Nanobody design against a bacterial cupin type-2 domain-containing protein

The binder covers a largely loop-built surface of this bacterial cupin domain, where aromatic and aliphatic side chains lie among histidines and charged groups.

Target sequence: MKTDTQFFEAFEHGTLLVEGKSVHLGKLDWWNHPKFEGVALKHLVTSAQSEGAFSFHLVRIAPHKAIQTHVHENELETHEVIGGSGYCIKEGSTFSYATGTMSIFPKKTEHSIHADEKGLYLLAKFFPALC

Starting nanobody: EVQLVESGGGLVQPGGSLRLSCAASDYTIKYKRMGWYRQAPGKGREFVAAIIDDGYIDYADSVKGRFTISRDNSKNTVYLQMNSLRAEDTAVYYCAAGSIFSDRFSYWGQGTQVTVSS

Folding the sequences together gives this model.
Amino acid sequence: MKTDTQFFEAFEHGTLLVEGKSVHLGKLDWWNHPKFEGVALKHLVTSAQSEGAFSFHLVRIAPHKAIQTHVHENELETHEVIGGSGYCIKEGSTFSYATGTMSIFPKKTEHSIHADEKGLYLLAKFFPALC
Amino acid sequence: EVQLVESGGGLVQPGGSLRLSCAASDYTIKYKRMGWYRQAPGKGREFVAAIIDDGYIDYADSVKGRFTISRDNSKNTVYLQMNSLRAEDTAVYYCAAGSIFSDRFSYWGQGTQVTVSS
Repeated sequence: MKTDTQFFEAFEHGTLLVEGKSVHLGKLDWWNHPKFEGVALKHLVTSAQSEGAFSFHLVRIAPHKAIQTHVHENELETHEVIGGSGYCIKEGSTFSYATGTMSIFPKKTEHSIHADEKGLYLLAKFFPALC
Repeated sequence: EVQLVESGGGLVQPGGSLRLSCAASDYTIKYKRMGWYRQAPGKGREFVAAIIDDGYIDYADSVKGRFTISRDNSKNTVYLQMNSLRAEDTAVYYCAAGSIFSDRFSYWGQGTQVTVSS
């Protein structure tokens, strides 16, 4: 289990290089989602660093938990699965998530993300920035 | 451009009530996290209330039981019903909006003044 999440942990504790300085990502707080139990996000890159062009986030979903159906009206979203397993539901169709899976969600696309017993560990990106 | 416009502020006596409104334009509030903050003279900005939907509402301890946040998606408007007002509620109240996936708000209104005095 721990070796299956090594790349996720590398980003969790990694370095962001901006404007001639470095930011230690391990110092950034995890935020537990108030609605989706077992879901937490770490905001790695936000509007402040990207002039609103994009945002990048680590997302972890506990075993058997989900980010339930939602829509991003104004953002294209991408996922890179970097640990665990599960599936997404996109416009009523189900797609497997495993390490190495990448997905793209055009704006206004209904989707949900579901972890299995291994949990899910994602890099989520938004264009333009979510926050 | 995203705009949040607050209204409903004014002068009220202690124990009175006010209802604040925040109308959003170029920003659909359905599926968003909406909130209210306030800033009294000489103080920093203070959290008041936030809403994702009817089941996911948060209040500052100082306003619980007195203030109610609500939303009307068809009018693209969020509300703050303020009851049993006290002098310490005097502040500029700001509407805030952002993604349900962020602990921080991205858009802010201009503020509306609420004054509670005898």

The target's Phe36, Leu41 and Ile67 form a hydrophobic patch bordered by His33, His70 and His72, with Lys35, Glu73, Trp31 and the C-terminal Leu130 and Cys131 around it. The nanobody starts with CDR3 on the patch, CDR2 at Lys35 and CDR1 at Glu73. Numbering is sequential along each chain, with no antibody scheme applied.

Structures are computed, and each sequence change is judged from the predicted interface, without measurement. Every round makes its swaps in the incumbent, the best design so far. Swapped residues are the binder's, and the residues they touch are the target's.

1. Y56T + S99T. Tyr56 in CDR2 packs against Pro34 and Lys35, and Ser99 in CDR3 against Leu130. Carrying these swaps, the modelled complex appears less stable than the incumbent. No reliable pose emerges, so the cause is uncertain, though threonine offers less packing surface than tyrosine.

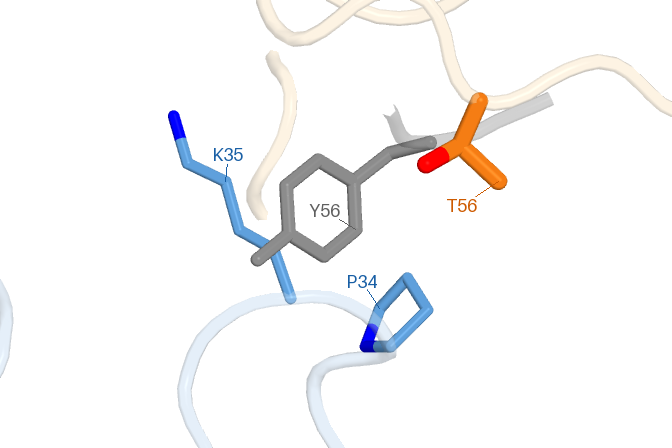
Y56T beside the target's Pro34 and Lys35, with the old side chain gray, the new one orange and target residues blue. In every panel, a dashed line is a polar contact in that particular model; the description keeps to bonds found in a majority of the models.

2. Y56D + D103E. Tyr56 lies against Pro34 and Lys35, and Asp103 in CDR3 against Trp31. Predicted binding is far worse than the incumbent's. The binder cannot be placed with confidence; an acid near Lys35 may be a poor trade for an aromatic ring, but the longer Glu103 could also be responsible.

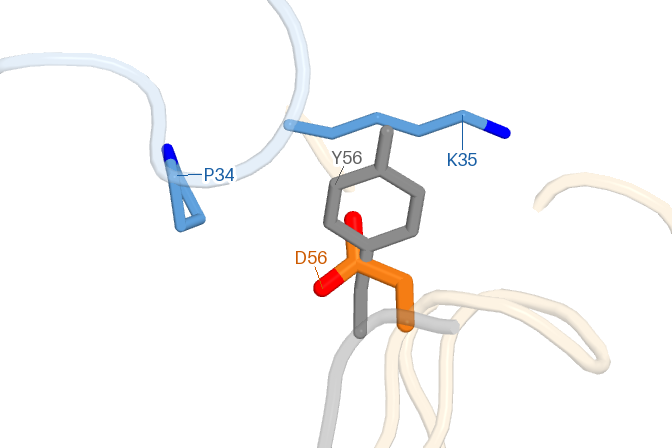
Y56D with the target's Pro34 and Lys35.

3. K32Y + D103S. Lys32 in CDR1 forms a salt bridge with Glu73, and Asp103 touches Trp31. Under these swaps, computed binding is worse. The pose is uncertain, but tyrosine cannot supply the charge for that bridge, which plausibly contributes.

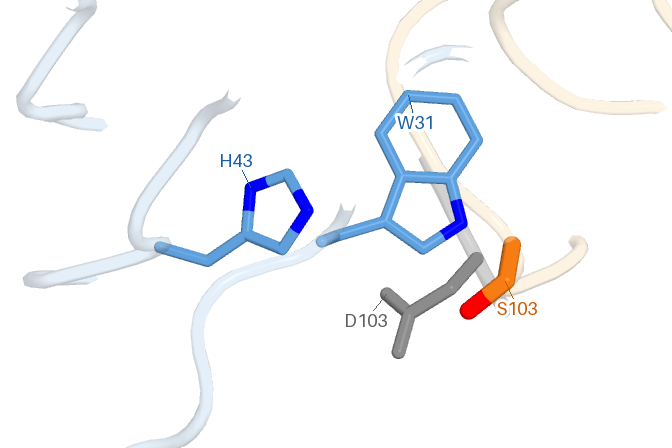
D103S with the target's Trp31 and His43.

4. Y56E + S99L. Tyr56 covers Pro34 and Lys35, while Ser99 meets Leu130. With this pair, the binder is predicted to hold the target far less firmly. There is no dependable pose to show whether the lost ring or the bulkier Leu99 matters more.

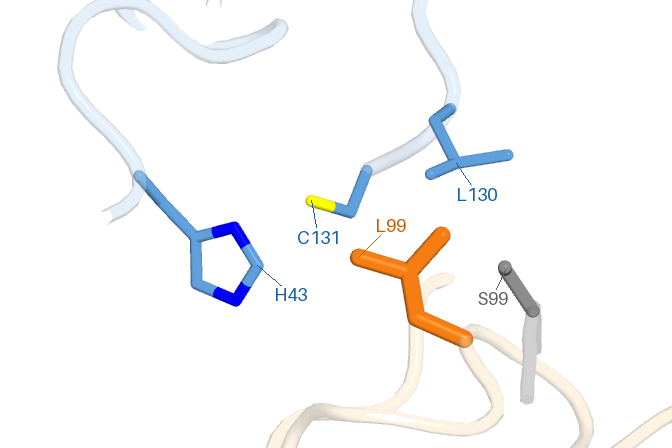
S99L, laid onto the earlier design's pose, with the target's His43, Leu130 and Cys131.

5. K30S + S102D. Lys30 in CDR1 has no steady contact, and Ser102 in CDR3 packs against Cys131. For this variant, predicted affinity falls sharply. Its placement is unresolved. Both swaps make the binder more negative, which might be unwelcome near the target's acidic groups.

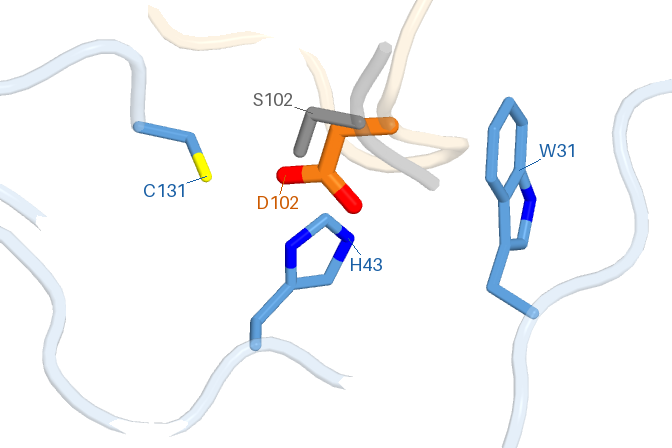
S102D with the target's Trp31, His43 and Cys131.

6. S99D + F101M. Ser99 touches Leu130, and Phe101 sits among His33, Phe36, Leu41, Ile67, His70 and His72. Carrying these swaps, the modelled complex appears far more stable, and the variant becomes the incumbent. Asp99 keeps Leu130 and both packs against and hydrogen-bonds to His72, despite the like charge of nearby Glu75. Met101 retains the phenylalanine's partners except His70. In CDR1, Tyr27 gains Glu73 and Tyr31 gains Thr69 and Glu110, while Thr28 loses a hydrogen bond to Glu73 and Ser102 leaves Cys131. A polar anchor beside a flexible hydrophobic side chain may seat the binder better, though neither swap is tested alone.

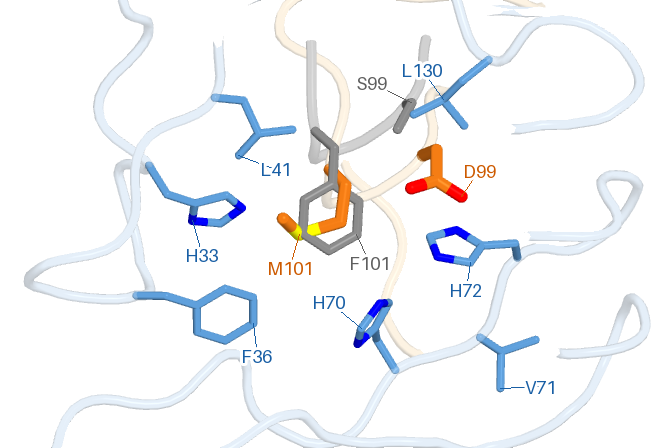
F101M and S99D with the target's His33, Phe36, Leu41, His70, Val71, His72 and Leu130.

7. D54E + D103P. Asp54 in CDR2 has no steady partner; Asp103 packs against Trp31 and now hydrogen-bonds to His43. Predicted binding is better than the incumbent's, and both swaps are carried forward. Glu54 also lacks steady contact, whereas Pro103 packs against Trp31, His43 and Cys131. Proline's compact ring may suit this ledge and stiffen CDR3, although an indirect effect of Glu54 cannot be excluded.

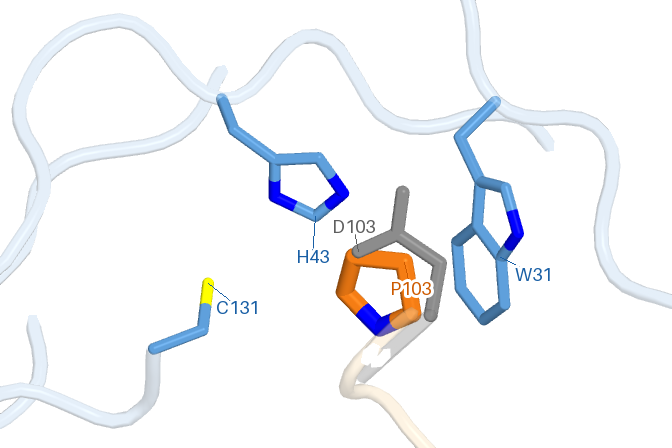
D103P with the target's Trp31, His43 and Cys131.

8. D99S + P103V. Asp99 hydrogen-bonds to His72 and touches Leu130, and Pro103 rests on Trp31, His43 and Cys131. Under these swaps, computed binding is much worse. No trustworthy pose remains. Serine may not replace the carboxylate at His72, and valine lacks proline's backbone constraint.

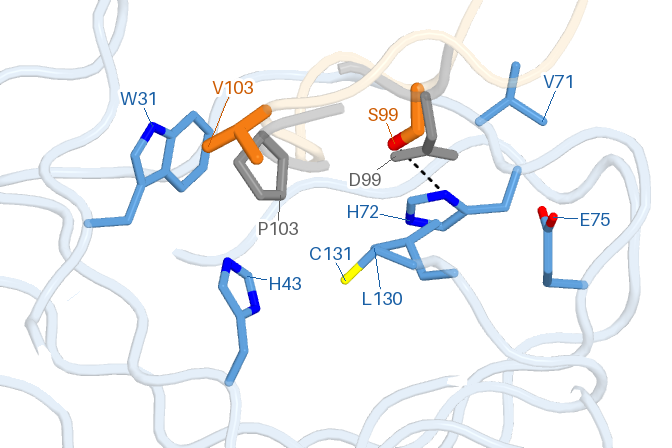
D99S and P103V with the target's Trp31, His43, His72, Glu75, Leu130 and Cys131.

9. T28L + S102T. Thr28 in CDR1 has a backbone hydrogen bond to Glu73, and Ser102 packs against Leu130. With this pair, the binder is expected to hold the target less firmly. Leu28 only grazes Glu73. Thr102 keeps Leu130 and reaches Cys131, but Pro103 loses Cys131, so the added methyl seems to take over a neighbour's contact.

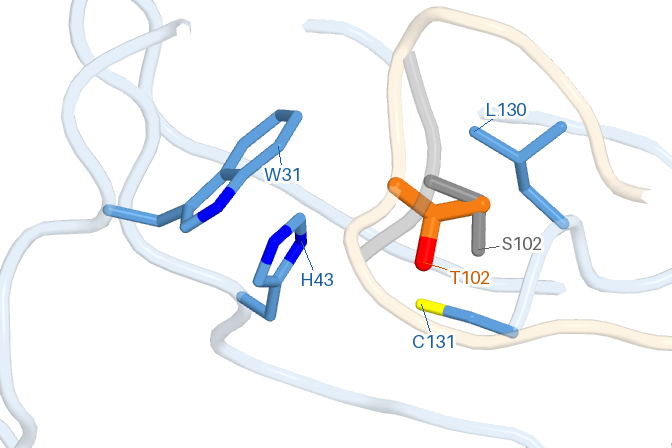
S102T with the target's Trp31, His43, Leu130 and Cys131.

10. Y56E + D99Q. Tyr56 packs against Lys35, and Asp99 engages His72 and Leu130 close to Glu75. For this variant, predicted affinity drops steeply. The model finds no convincing pose. Glutamine removes the like charge near Glu75, but any benefit is apparently outweighed by disturbing the His72 bond, losing the tyrosine, or both.

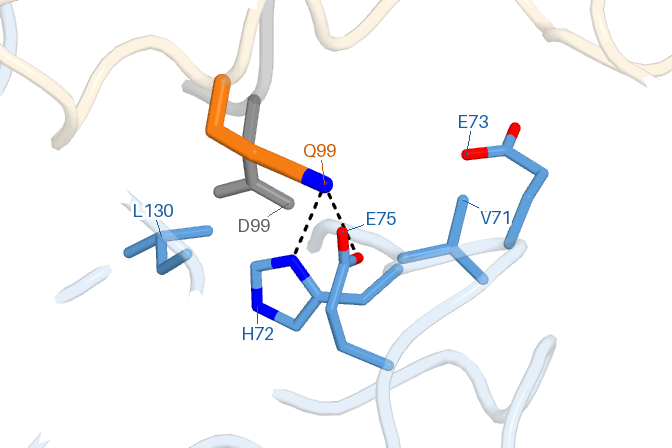
D99Q with the target's Val71, His72, Glu73, Glu75 and Leu130.

11. I52V + S102I. Ile52 in CDR2 packs against Lys35, and Ser102 against Leu130. Carrying these swaps, the modelled complex appears less stable than the incumbent. Val52 still meets Lys35. Ile102 adds Cys131 to its contacts while Pro103 loses it, just as with threonine, suggesting that a branched side chain at 102 crowds the proline.

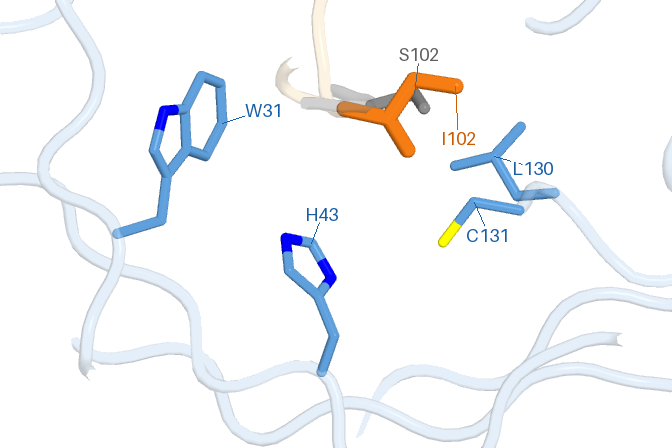
S102I with the target's Trp31, His43, Leu130 and Cys131.

12. Y31L + P103T. The binder's Tyr31 lies along Thr69, His70, Val71 and Glu110, hydrogen-bonding to the last, and Pro103 touches the target's Trp31, His43 and Cys131. Predicted binding is far worse than the incumbent's. The pose is too uncertain to read, but leucine cannot make the Glu110 bond and threonine probably loosens CDR3.

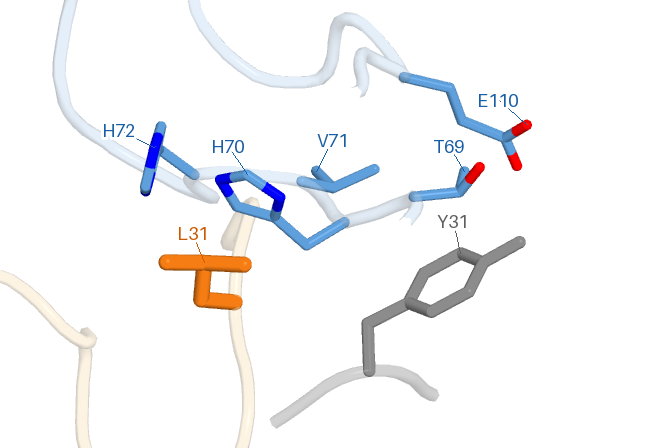
Y31L, laid onto the earlier design's pose, with the target's Thr69, His70, Val71, His72 and Glu110.

13. Y31V + Y56T. Tyr31 spans Thr69 to Val71 and bonds to Glu110, while Tyr56 packs against Lys35. Under these swaps, computed binding is worse. Val31 keeps only His70, whereas Thr56 touches both Pro34 and Lys35. The shrunken CDR1 contact is the more evident explanation.

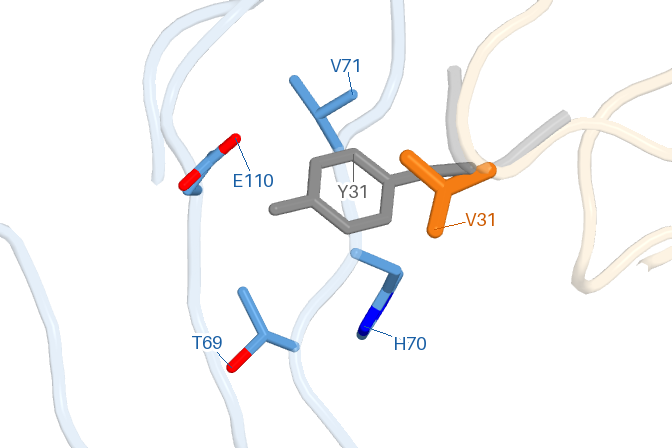
Y31V with the target's Thr69, His70, Val71 and Glu110.

14. Y56R + P103M. Tyr56 meets Lys35, and Pro103 meets Trp31, His43 and Cys131. With this pair, the binder is predicted to hold the target much less firmly. Arg56 packs against Lys35 and hydrogen-bonds to the backbone of Pro34 and Lys35; Met103 keeps Trp31 and His43 but misses Cys131. The new bonds may not repay a more flexible CDR3 and a positive charge beside a lysine.

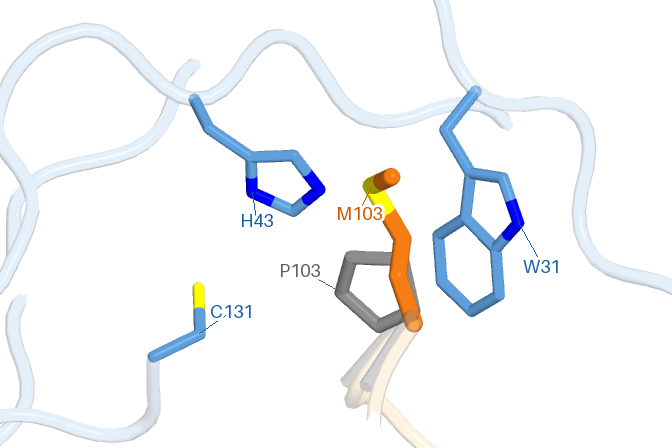
P103M with the target's Trp31, His43 and Cys131.

15. Y56W + I100H. Tyr56 touches Lys35; Ile100 in CDR3 packs against Phe36 and His70, with a backbone hydrogen bond to His33. For this variant, predicted affinity falls. Trp56 adds packing and a hydrogen bond to the Pro34 backbone. His100 keeps the isoleucine's contacts and adds packing and a further bond to His33, but Met101 loses His33 and Phe36. The gains seem to come at the expense of the hydrophobic centre.

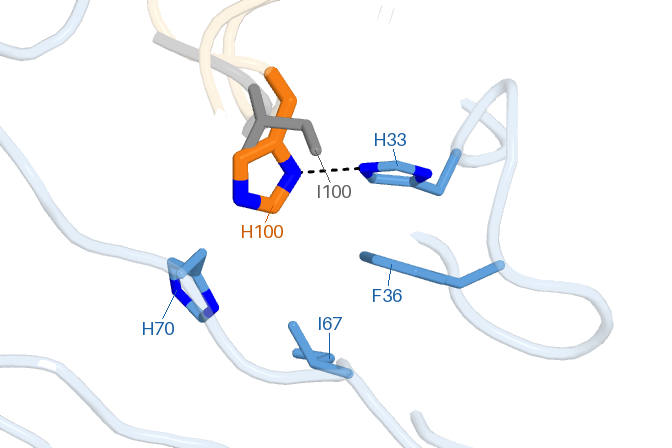
I100H with the target's His33, Phe36, Ile67 and His70.

16. Y27F + Y31F. Tyr27 packs against Glu73, and Tyr31 lies on Thr69 to Val71 with its bond to Glu110. Carrying these swaps, the modelled complex appears less stable. Phe27 still touches Glu73, but Phe31 keeps only His70 and Val71, and the binder's Lys32 loses its salt bridge to Glu73. Only hydroxyls are removed, so at least one of them, probably Tyr31's, appears to help position CDR1.

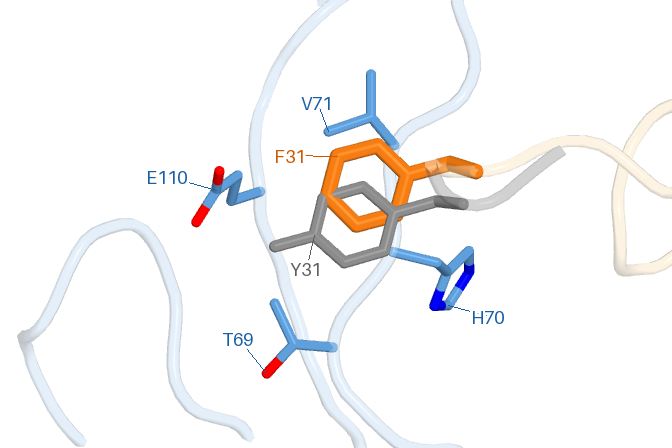
Y31F with the target's Thr69, His70, Val71 and Glu110.

17. P103I + Y107F. Pro103 rests on Trp31, His43 and Cys131, and Tyr107 in CDR3 hydrogen-bonds to Asn74. Predicted binding is far worse than the incumbent's. Ile103 misses Cys131, and Phe107, lacking the hydroxyl, hardly reaches Asn74. Both losses may count, and hydrophobicity alone does not seem to replace proline.

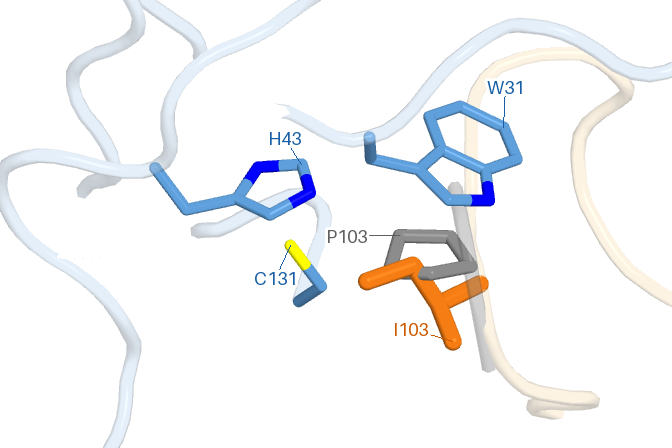
P103I with the target's Trp31, His43 and Cys131.

18. M101F + S106D. Met101 packs among His33, Phe36, Leu41, Ile67 and His72, and Ser106 in CDR3 just brushes Leu130. Under these swaps, computed binding is much worse. Phe101 regains His70 and Asp106 stays marginal, but the binder's Thr28 loses its backbone bond to Glu73 and Ser102 leaves Leu130. The rigid ring may shift the binder, though the added charge could also contribute.

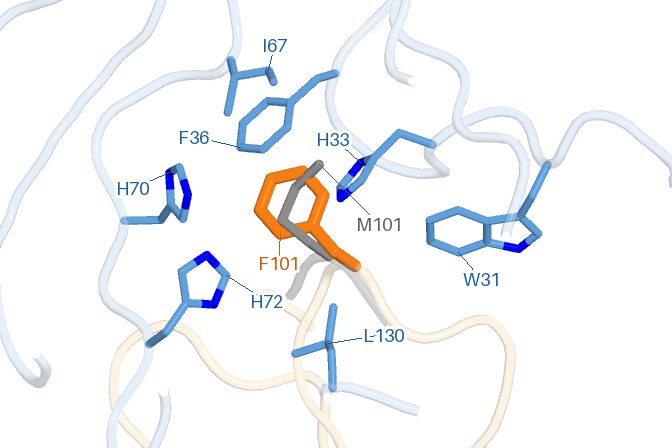
M101F with the target's Trp31, His33, Phe36, Ile67, His70, His72 and Leu130.

The best design overall comes from round 7 and carries D54E + S99D + F101M + D103P. It is predicted to bind far better than the start, with a moderately confident interface.

Final nanobody: EVQLVESGGGLVQPGGSLRLSCAASDYTIKYKRMGWYRQAPGKGREFVAAIIDEGYIDYADSVKGRFTISRDNSKNTVYLQMNSLRAEDTAVYYCAAGDIMSPRFSYWGQGTQVTVSS

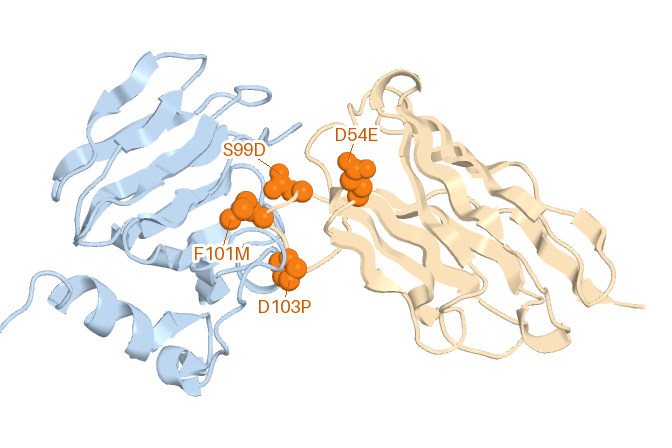
The whole final complex, with the target pale blue, the binder pale orange and side chains that differ from the start as orange spheres.

The predictions favor a CDR3 with a flexible hydrophobic residue, Met101, on the target's Phe36, Leu41 and Ile67, and an aliphatic Ile100 beside it. They favor a short carboxylate at 99 for the target's His72, a small serine at 102, and proline at 103 against the target's Trp31, His43 and Cys131. Around this centre, the preferred design pairs the binder's Tyr31 with Glu110, Tyr107 with Asn74, Lys32 with Glu73 and Asp53 with Lys35, while the binder's Ile52 and Tyr56 pack along that same lysine.

Since swaps always come in pairs, these preferences are inferences. The predictions argue against replacing Pro103 or Asp99, enlarging 102, removing the tyrosine hydroxyls at 31 and 107, or putting an acid at 56. Extra contacts also merit caution when they cost a neighbouring residue its own.